Designing a minibinder against a TRAM domain-containing protein

The target is a TRAM domain-containing protein from Syntrophobacterales bacterium RBG_19FT_COMBO_59_10, and the sequence used may be a single domain of it. The starting design is a helical minibinder of 74 residues.

Target sequence: MEEQAGISRAINNTLIGTRQEVLVEGNGDLAGYTHVGRCRRQAPEIDGVTHLKGGTPKTGDLVSCRITDADDYDLFAEIC

Starting binder: WMRRIRYLLKQLGLPPPKTRKEAIEVLTEVLKKLKKVGTSTKYTKKIIKIAKKMSMKQLIRRIAIYLRILEENA

Here is the predicted structure of the unmutated complex.
């Protein structure tokens, strides 16, 4: 568990500035980020999400996003 | 980036945190402000619960992200 959290954090930081495809999973609950999804590069064992802003995606859409920020668990992205 | 974070905290009337306890307090105040601009109560409660287990480095990173979001939604 601790080793996977450390690996996820390292991977998340390397994604900042990259374009990633994000599967939209639903409505968001963070100001300015209207949707949440999951990036393919996020480890499946991690409960983190990708916060999405921009566009008008629907649950089930696969959208191209630029990763603008990250922490140990979550990504923050703008739909491009 | 630390200079930007200090600036944003000053605009909110919050001191730069020097301890984990202070960082949790700052994070809590920033989350209260995020609630005013559209962040849910459910999300803020979740983050506050997790924050008690975060290191100082993790807390500072999260504060920085939330301050940027506040600035963007101000």
């Amino acid at each position: 568990m601790e080793e996977q959290a450390g690996i996820s954090r390292a991977i998340n930081n390397t994604l900042i500035g990259t374009r990633q495809e994000v599967l939209v999973e639903g409505n968001g609950d963070l100001a300015g980020y209207t949707h949440v999804g999951r990036c393919r590069r996020q480890a499946p064992e991690i409960d983190g999400v990708t916060h999405l802003k921009g566009g008008t995606p629907k649950t089930g859409d696969l959208v191209s996003c630029r990763i603008t920020d990250a922490d140990d668990y979550d990504l923050f992205a703008e739909i491009c | 980036w630390m200079r930007r974070i200090r600036y944003l905290l000053k605009q909110l009337g919050l001191p730069p945190p020097k301890t984990r306890k202070e960082a949790i307090e700052v994070l809590t105040e920033v989350l209260k402000k995020l609630k005013k601009v559209g962040t849910s109560t459910k999300y803020t409660k979740k983050i506050i619960k997790i924050a008690k287990k975060m290191s100082m480095k993790q807390l500072i990173r999260r504060i920085a992200i939330y301050l940027r979001i506040l600035e963007e939604n101000a």

The site is built mainly from loops and strands. It includes a target loop running from D29 to Y33, strand residues H51, K53 and F76, and an acidic stretch containing D69, D71 and D72.

At the start, binder loop residues T39 and S40 hydrogen-bond to the backbone of the D29 loop, while Y43 in helix 3 rests against target D29, L30 and H51. Binder helix 4 supplies the rest: I65 and I69 make hydrophobic contacts, Q58 hydrogen-bonds to target D72, and R61, R62, R68 and E72 form salt bridges.

All structures and effects on binding here are computed predictions, not measurements. Each step mutates the incumbent, the best design so far, and is compared with it.

Step 1. The mutation I65N, in helix 4, scores far below the starting design. Binder I65 lies against target D69 and F76, and with asparagine there the binder can no longer be placed reliably. A polar amide is probably a poor substitute for hydrocarbon beside a phenylalanine ring.

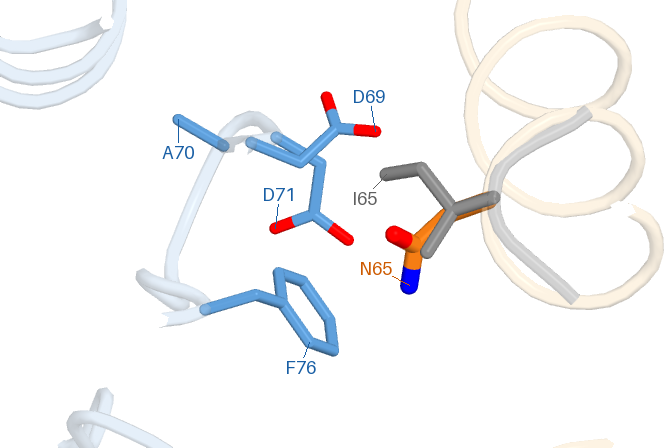
I65N near target D69, A70, D71 and F76, with the old side chain in gray, the new one in orange and target residues in blue. Throughout, dashed lines are the polar contacts of just the one model drawn; the text goes by what most predictions agree on, which may be fewer bonds.

Step 2. G38A ranks lower than the incumbent. This binder loop glycine only grazes target D29 and A31, and the variant has no dependable pose. Glycine allows backbone angles that alanine disfavors, so it may help neighboring T39 and S40 line up their hydrogen bonds.

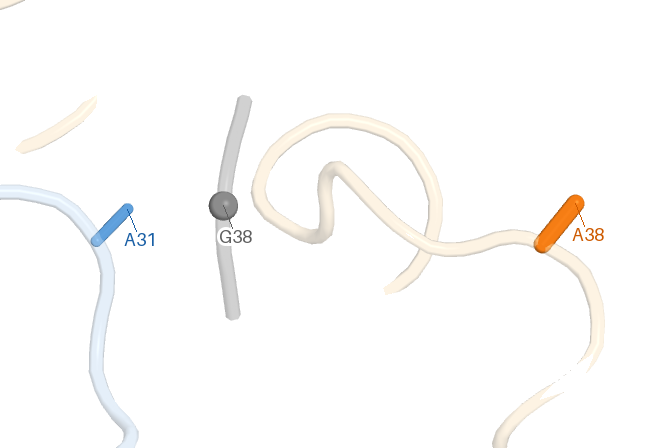
G38A beside target A31.

Step 3. Combining G38A with E72D also scores below the incumbent. Binder E72, in helix 4, forms a salt bridge with target K53, and aspartate keeps the charge with a shorter reach. The new contacts are uncertain, and since G38A already ranks lower alone, the effect of E72D is unclear.

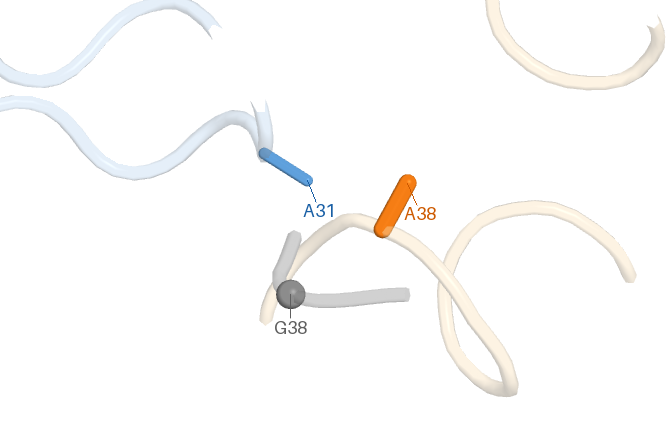
The G38A mutation of this pair, with target A31.

Step 4. With I65L, the design ranks far lower. Leucine matches isoleucine in size and hydrophobicity but branches one carbon farther out, and no trustworthy pose emerges. Taken with I65N, this suggests that the surface at target D69 and F76 selects for shape as well as nonpolar character.

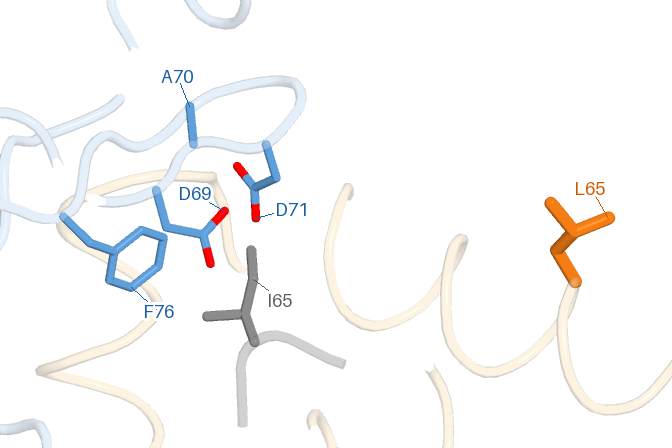
I65L among target D69, A70, D71 and F76.

Step 5. I69F, one turn along helix 4, scores far below the incumbent. The isoleucine nestles among target L30, A31, Y33 and F76, whereas the variant's placement is unresolved. A larger, rigid ring may not fit the space between these residues.

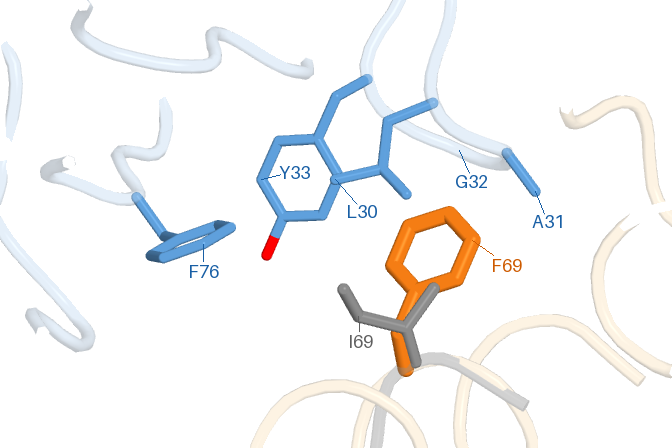
I69F with target L30, A31, G32, Y33 and F76.

Step 6. R68Y and E72P together rank far lower. They remove the binder charges that pair with target D69 and K53, respectively, and leave no reliable pose. Proline also lacks the backbone NH used in helical hydrogen bonds and could distort the end of helix 4, but this step cannot separate the two mutations.

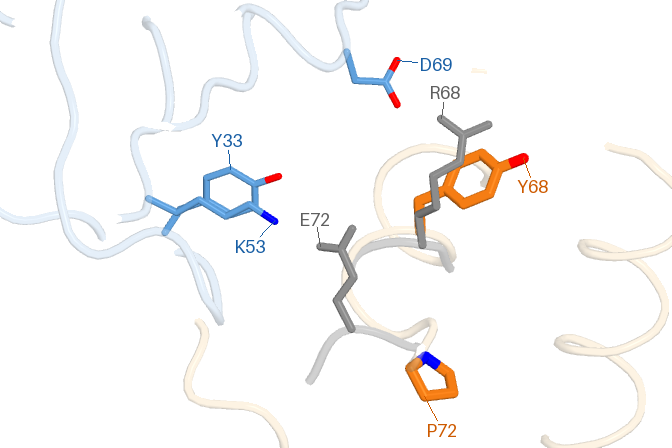
R68Y and E72P near target Y33, K53 and D69.

Step 7. Y66W lands far below the incumbent, which is still the starting design. Binder Y66, in helix 4, only brushes target L30, so its contacts explain little. The bulkier indole might crowd its surroundings, though the variant's pose is too uncertain to tell.

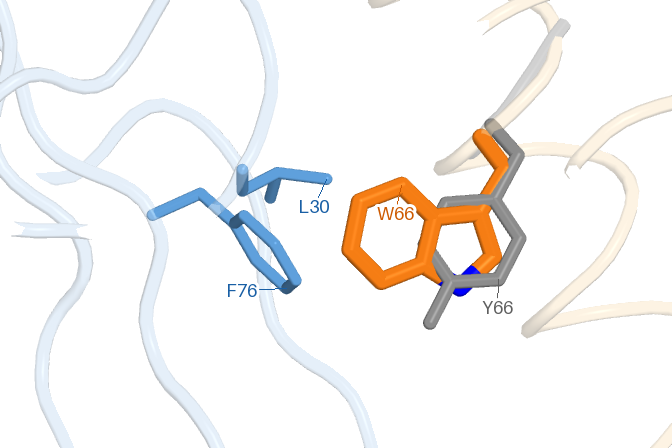
Y66W alongside target L30 and F76.

Step 8. M56R, in helix 4, scores far above the starting design and becomes the incumbent. Neither side chain holds a steady contact with the target. Elsewhere, however, binder M54 now meets target Y73, and binder R61 leans on target D71. The effect seems indirect: arginine may shift how the start of the helix sits, or its charge may complement the acidic site from a distance.

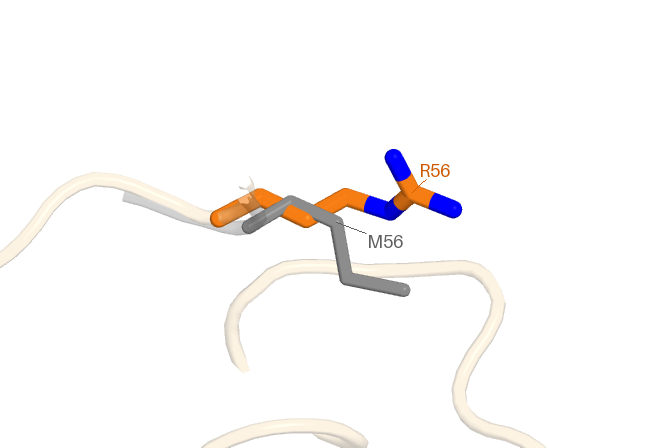
M56R, with no target residue near enough to draw.

Step 9. The pair Y43I and R61K ranks far lower than the new incumbent. Binder I43 touches target D29 and V36 and makes a backbone hydrogen bond to D29, but gives up tyrosine's contacts with target L30 and H51. Binder K61 still lies against target D71, without arginine's salt bridge to D69 or hydrogen bond to the A70 backbone. Binder Y66 gains contact with target F76, while binder I65 leaves target D71. Either mutation could account for the drop.

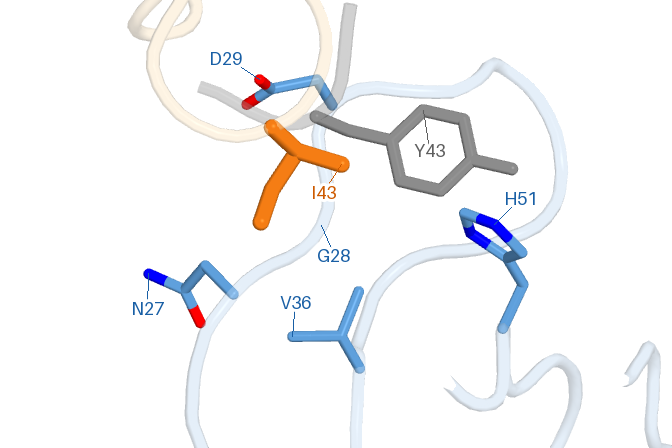
Y43I with target N27, G28, D29, V36 and H51.

Step 10. R61E with I65L scores far below the incumbent. Glutamate puts a negative charge where arginine paired with target D69, and leucine reshapes the side chain facing target D69, D71 and F76. No dependable pose results. Repulsion is plausible, but I65L alone was already very costly in step 4.

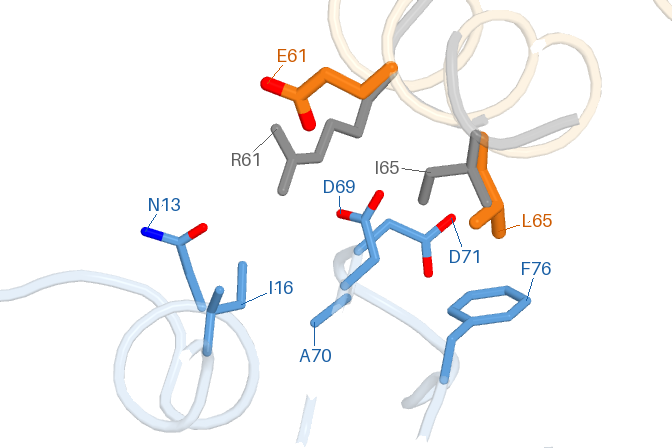
R61E and I65L near target N13, I16, D69, A70, D71 and F76.

Step 11. On its own, E72M ranks far lower. Uncharged methionine cannot keep the salt bridge to target K53, and the binder's placement becomes uncertain. This single mutation suggests that the charge pair helps hold the end of helix 4 on the target.

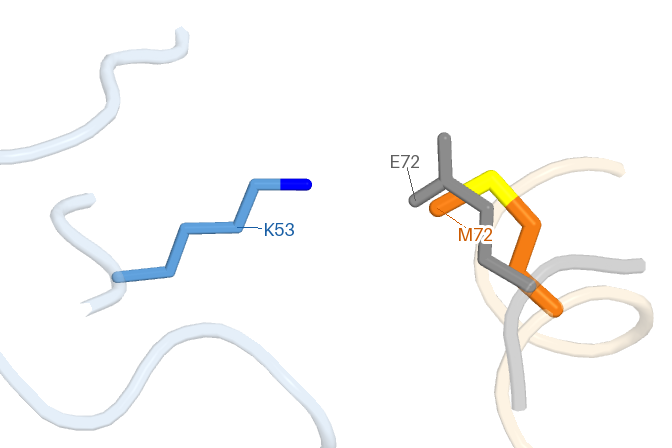
E72M beside target K53.

Step 12. I50M, in helix 3, ranks higher and is carried forward with M56R. Both isoleucine and methionine lie against target Y73, so the partner is unchanged. The longer, more flexible methionine may fit the ring better, and its sulfur is well suited to aromatic surfaces.

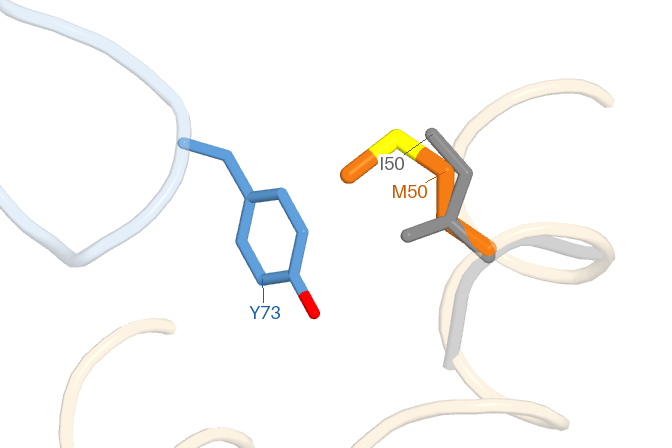
I50M beside target Y73.

Step 13. R62K scores below the incumbent. At this helix 4 position, lysine keeps arginine's salt bridges to target D71 and D74, but its packing moves from D74 to D71. Binder Q58 loses touch with target Y73, while binder N73 reaches target A31. Charge alone is apparently not enough, and arginine's reach and flat guanidinium group may seat this region better.

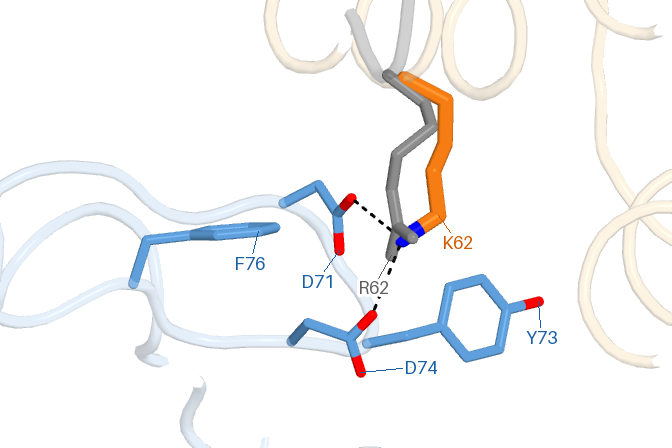
R62K with target D71, Y73, D74 and F76.

Step 14. I24R ranks about level with the incumbent and is not kept. This helix 2 position has no lasting target contact before or after, although binder I65 picks up a contact with target A70. Extra positive charge evidently does not help at every position.

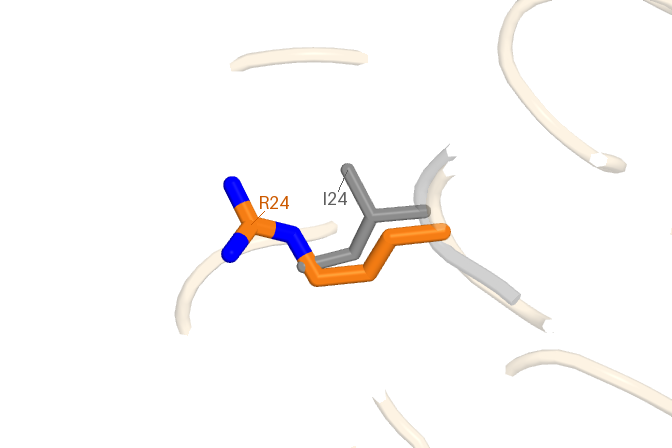
I24R, with no target residue within drawing distance.

Step 15. M54A puts the design far below the incumbent. Binder M54, in the loop between helices 3 and 4, rests on target Y73. Alanine loses that contact, and binder Q58 also parts from the same tyrosine. The long side chain probably supports a small cluster around the ring.

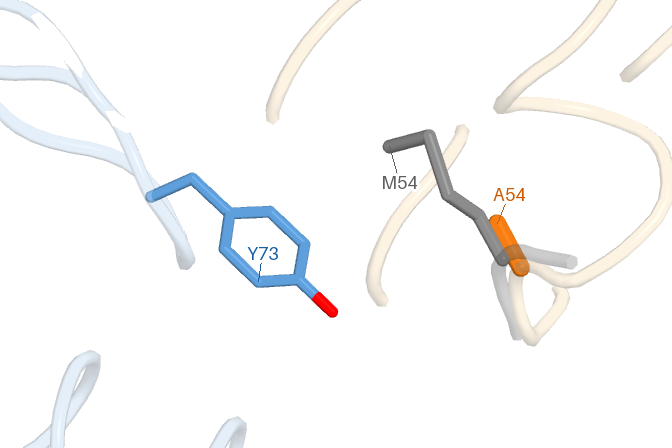
M54A beside target Y73.

Step 16. K53R, in binder helix 3, scores about the same, so the incumbent stays. Lysine and arginine each only skim target Y73. Keeping the charge at so peripheral a position appears to change little.

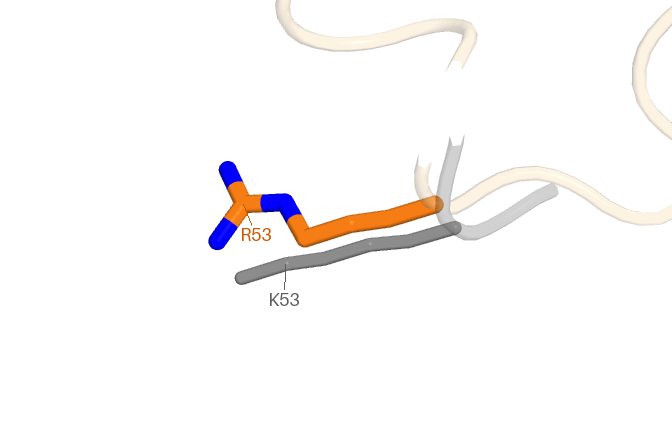
Binder mutation K53R, with no target residue close enough to show.

Step 17. Together, W1S and R68E score above the incumbent, and both are kept. Neither position contacts the target steadily before or after; the starting salt bridge from binder R68 to target D69 is already absent in the incumbent. One mutation makes the N-terminal residue small and polar, and the other reverses a charge on helix 4. The contacts do not explain the gain, and neither mutation can be credited alone.

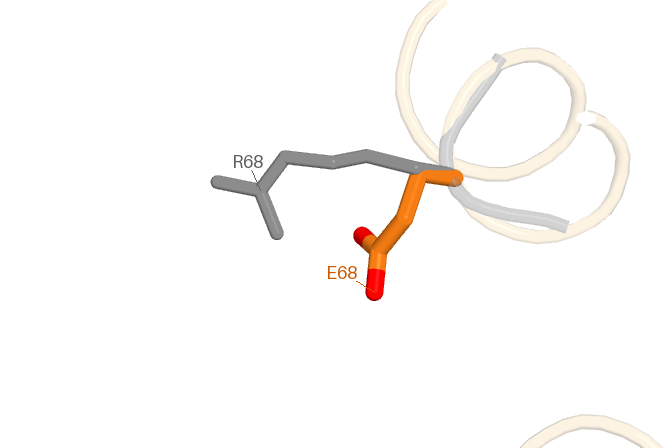
R68E, with no target residue near enough to appear.

Step 18. R61K paired with R62Y ranks far lower. In the incumbent, binder R61 engages target D69, A70 and D71, and binder R62 forms salt bridges with target D71 and D74. The variant cannot be placed with confidence. Tyrosine removes a charge and lysine offers fewer hydrogen-bonding options, so both may suit the acidic stretch less well, though their shares are unknown.

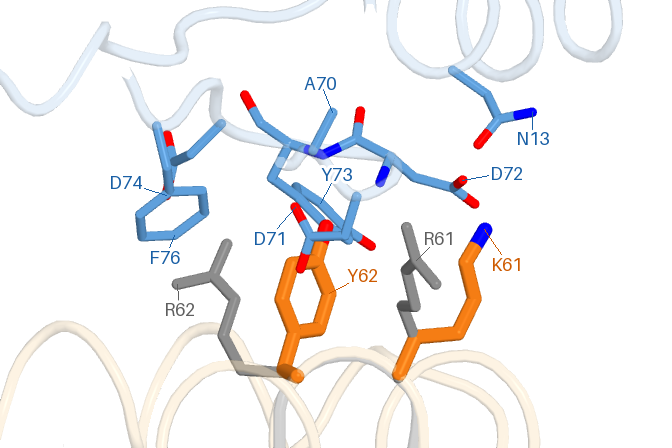
R61K and R62Y with target N13, A70, D71, D72, Y73, D74 and F76.

The best design overall is the incumbent from step 17, carrying W1S, I50M, M56R and R68E. It ranks far higher than the start, and its interface is predicted with confidence.

Final binder: SMRRIRYLLKQLGLPPPKTRKEAIEVLTEVLKKLKKVGTSTKYTKKIIKMAKKMSRKQLIRRIAIYLEILEENA

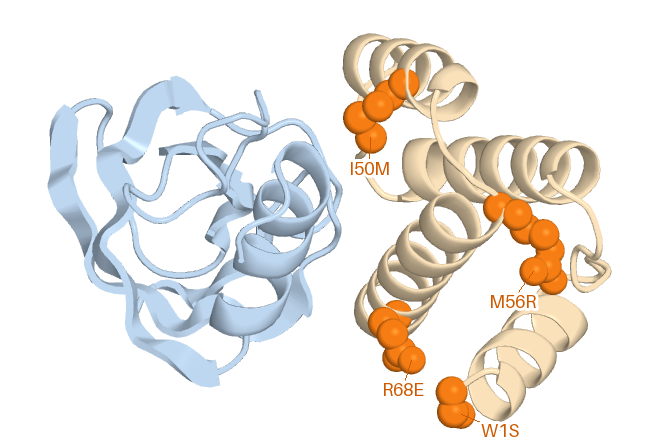
The whole final complex, with the target in pale blue, the binder in pale orange and side chains that differ from the start as orange spheres.

Along the target's acidic stretch, the predictions favor arginine at binder positions 61 and 62, with Q58 hydrogen-bonding to target D72. Opposite target K53, they favor glutamate at binder position 72. Around target Y73, they favor long, flexible, nonpolar side chains, namely methionine at binder positions 50 and 54. Arginine is also preferred to methionine at binder position 56, despite making no steady contact.

On the hydrophobic surface around target L30, Y33 and F76, the predictions favor isoleucine at binder positions 65 and 69. The best design also keeps its tyrosines at 43 and 66 against target L30, and its G38, T39 and S40 along the target's D29 loop, although Y43 was changed only in a pair and T39 and S40 were never varied.

In the binder, the predictions argue against a polar or differently branched side chain at 65, more bulk at 38, 66 or 69, a short side chain at 54, and loss of the charge at 72. Even conservative swaps, such as leucine at 65 or lysine at 62, are predicted to weaken binding, which suggests that this site needs a match in shape as well as in charge and hydrophobicity.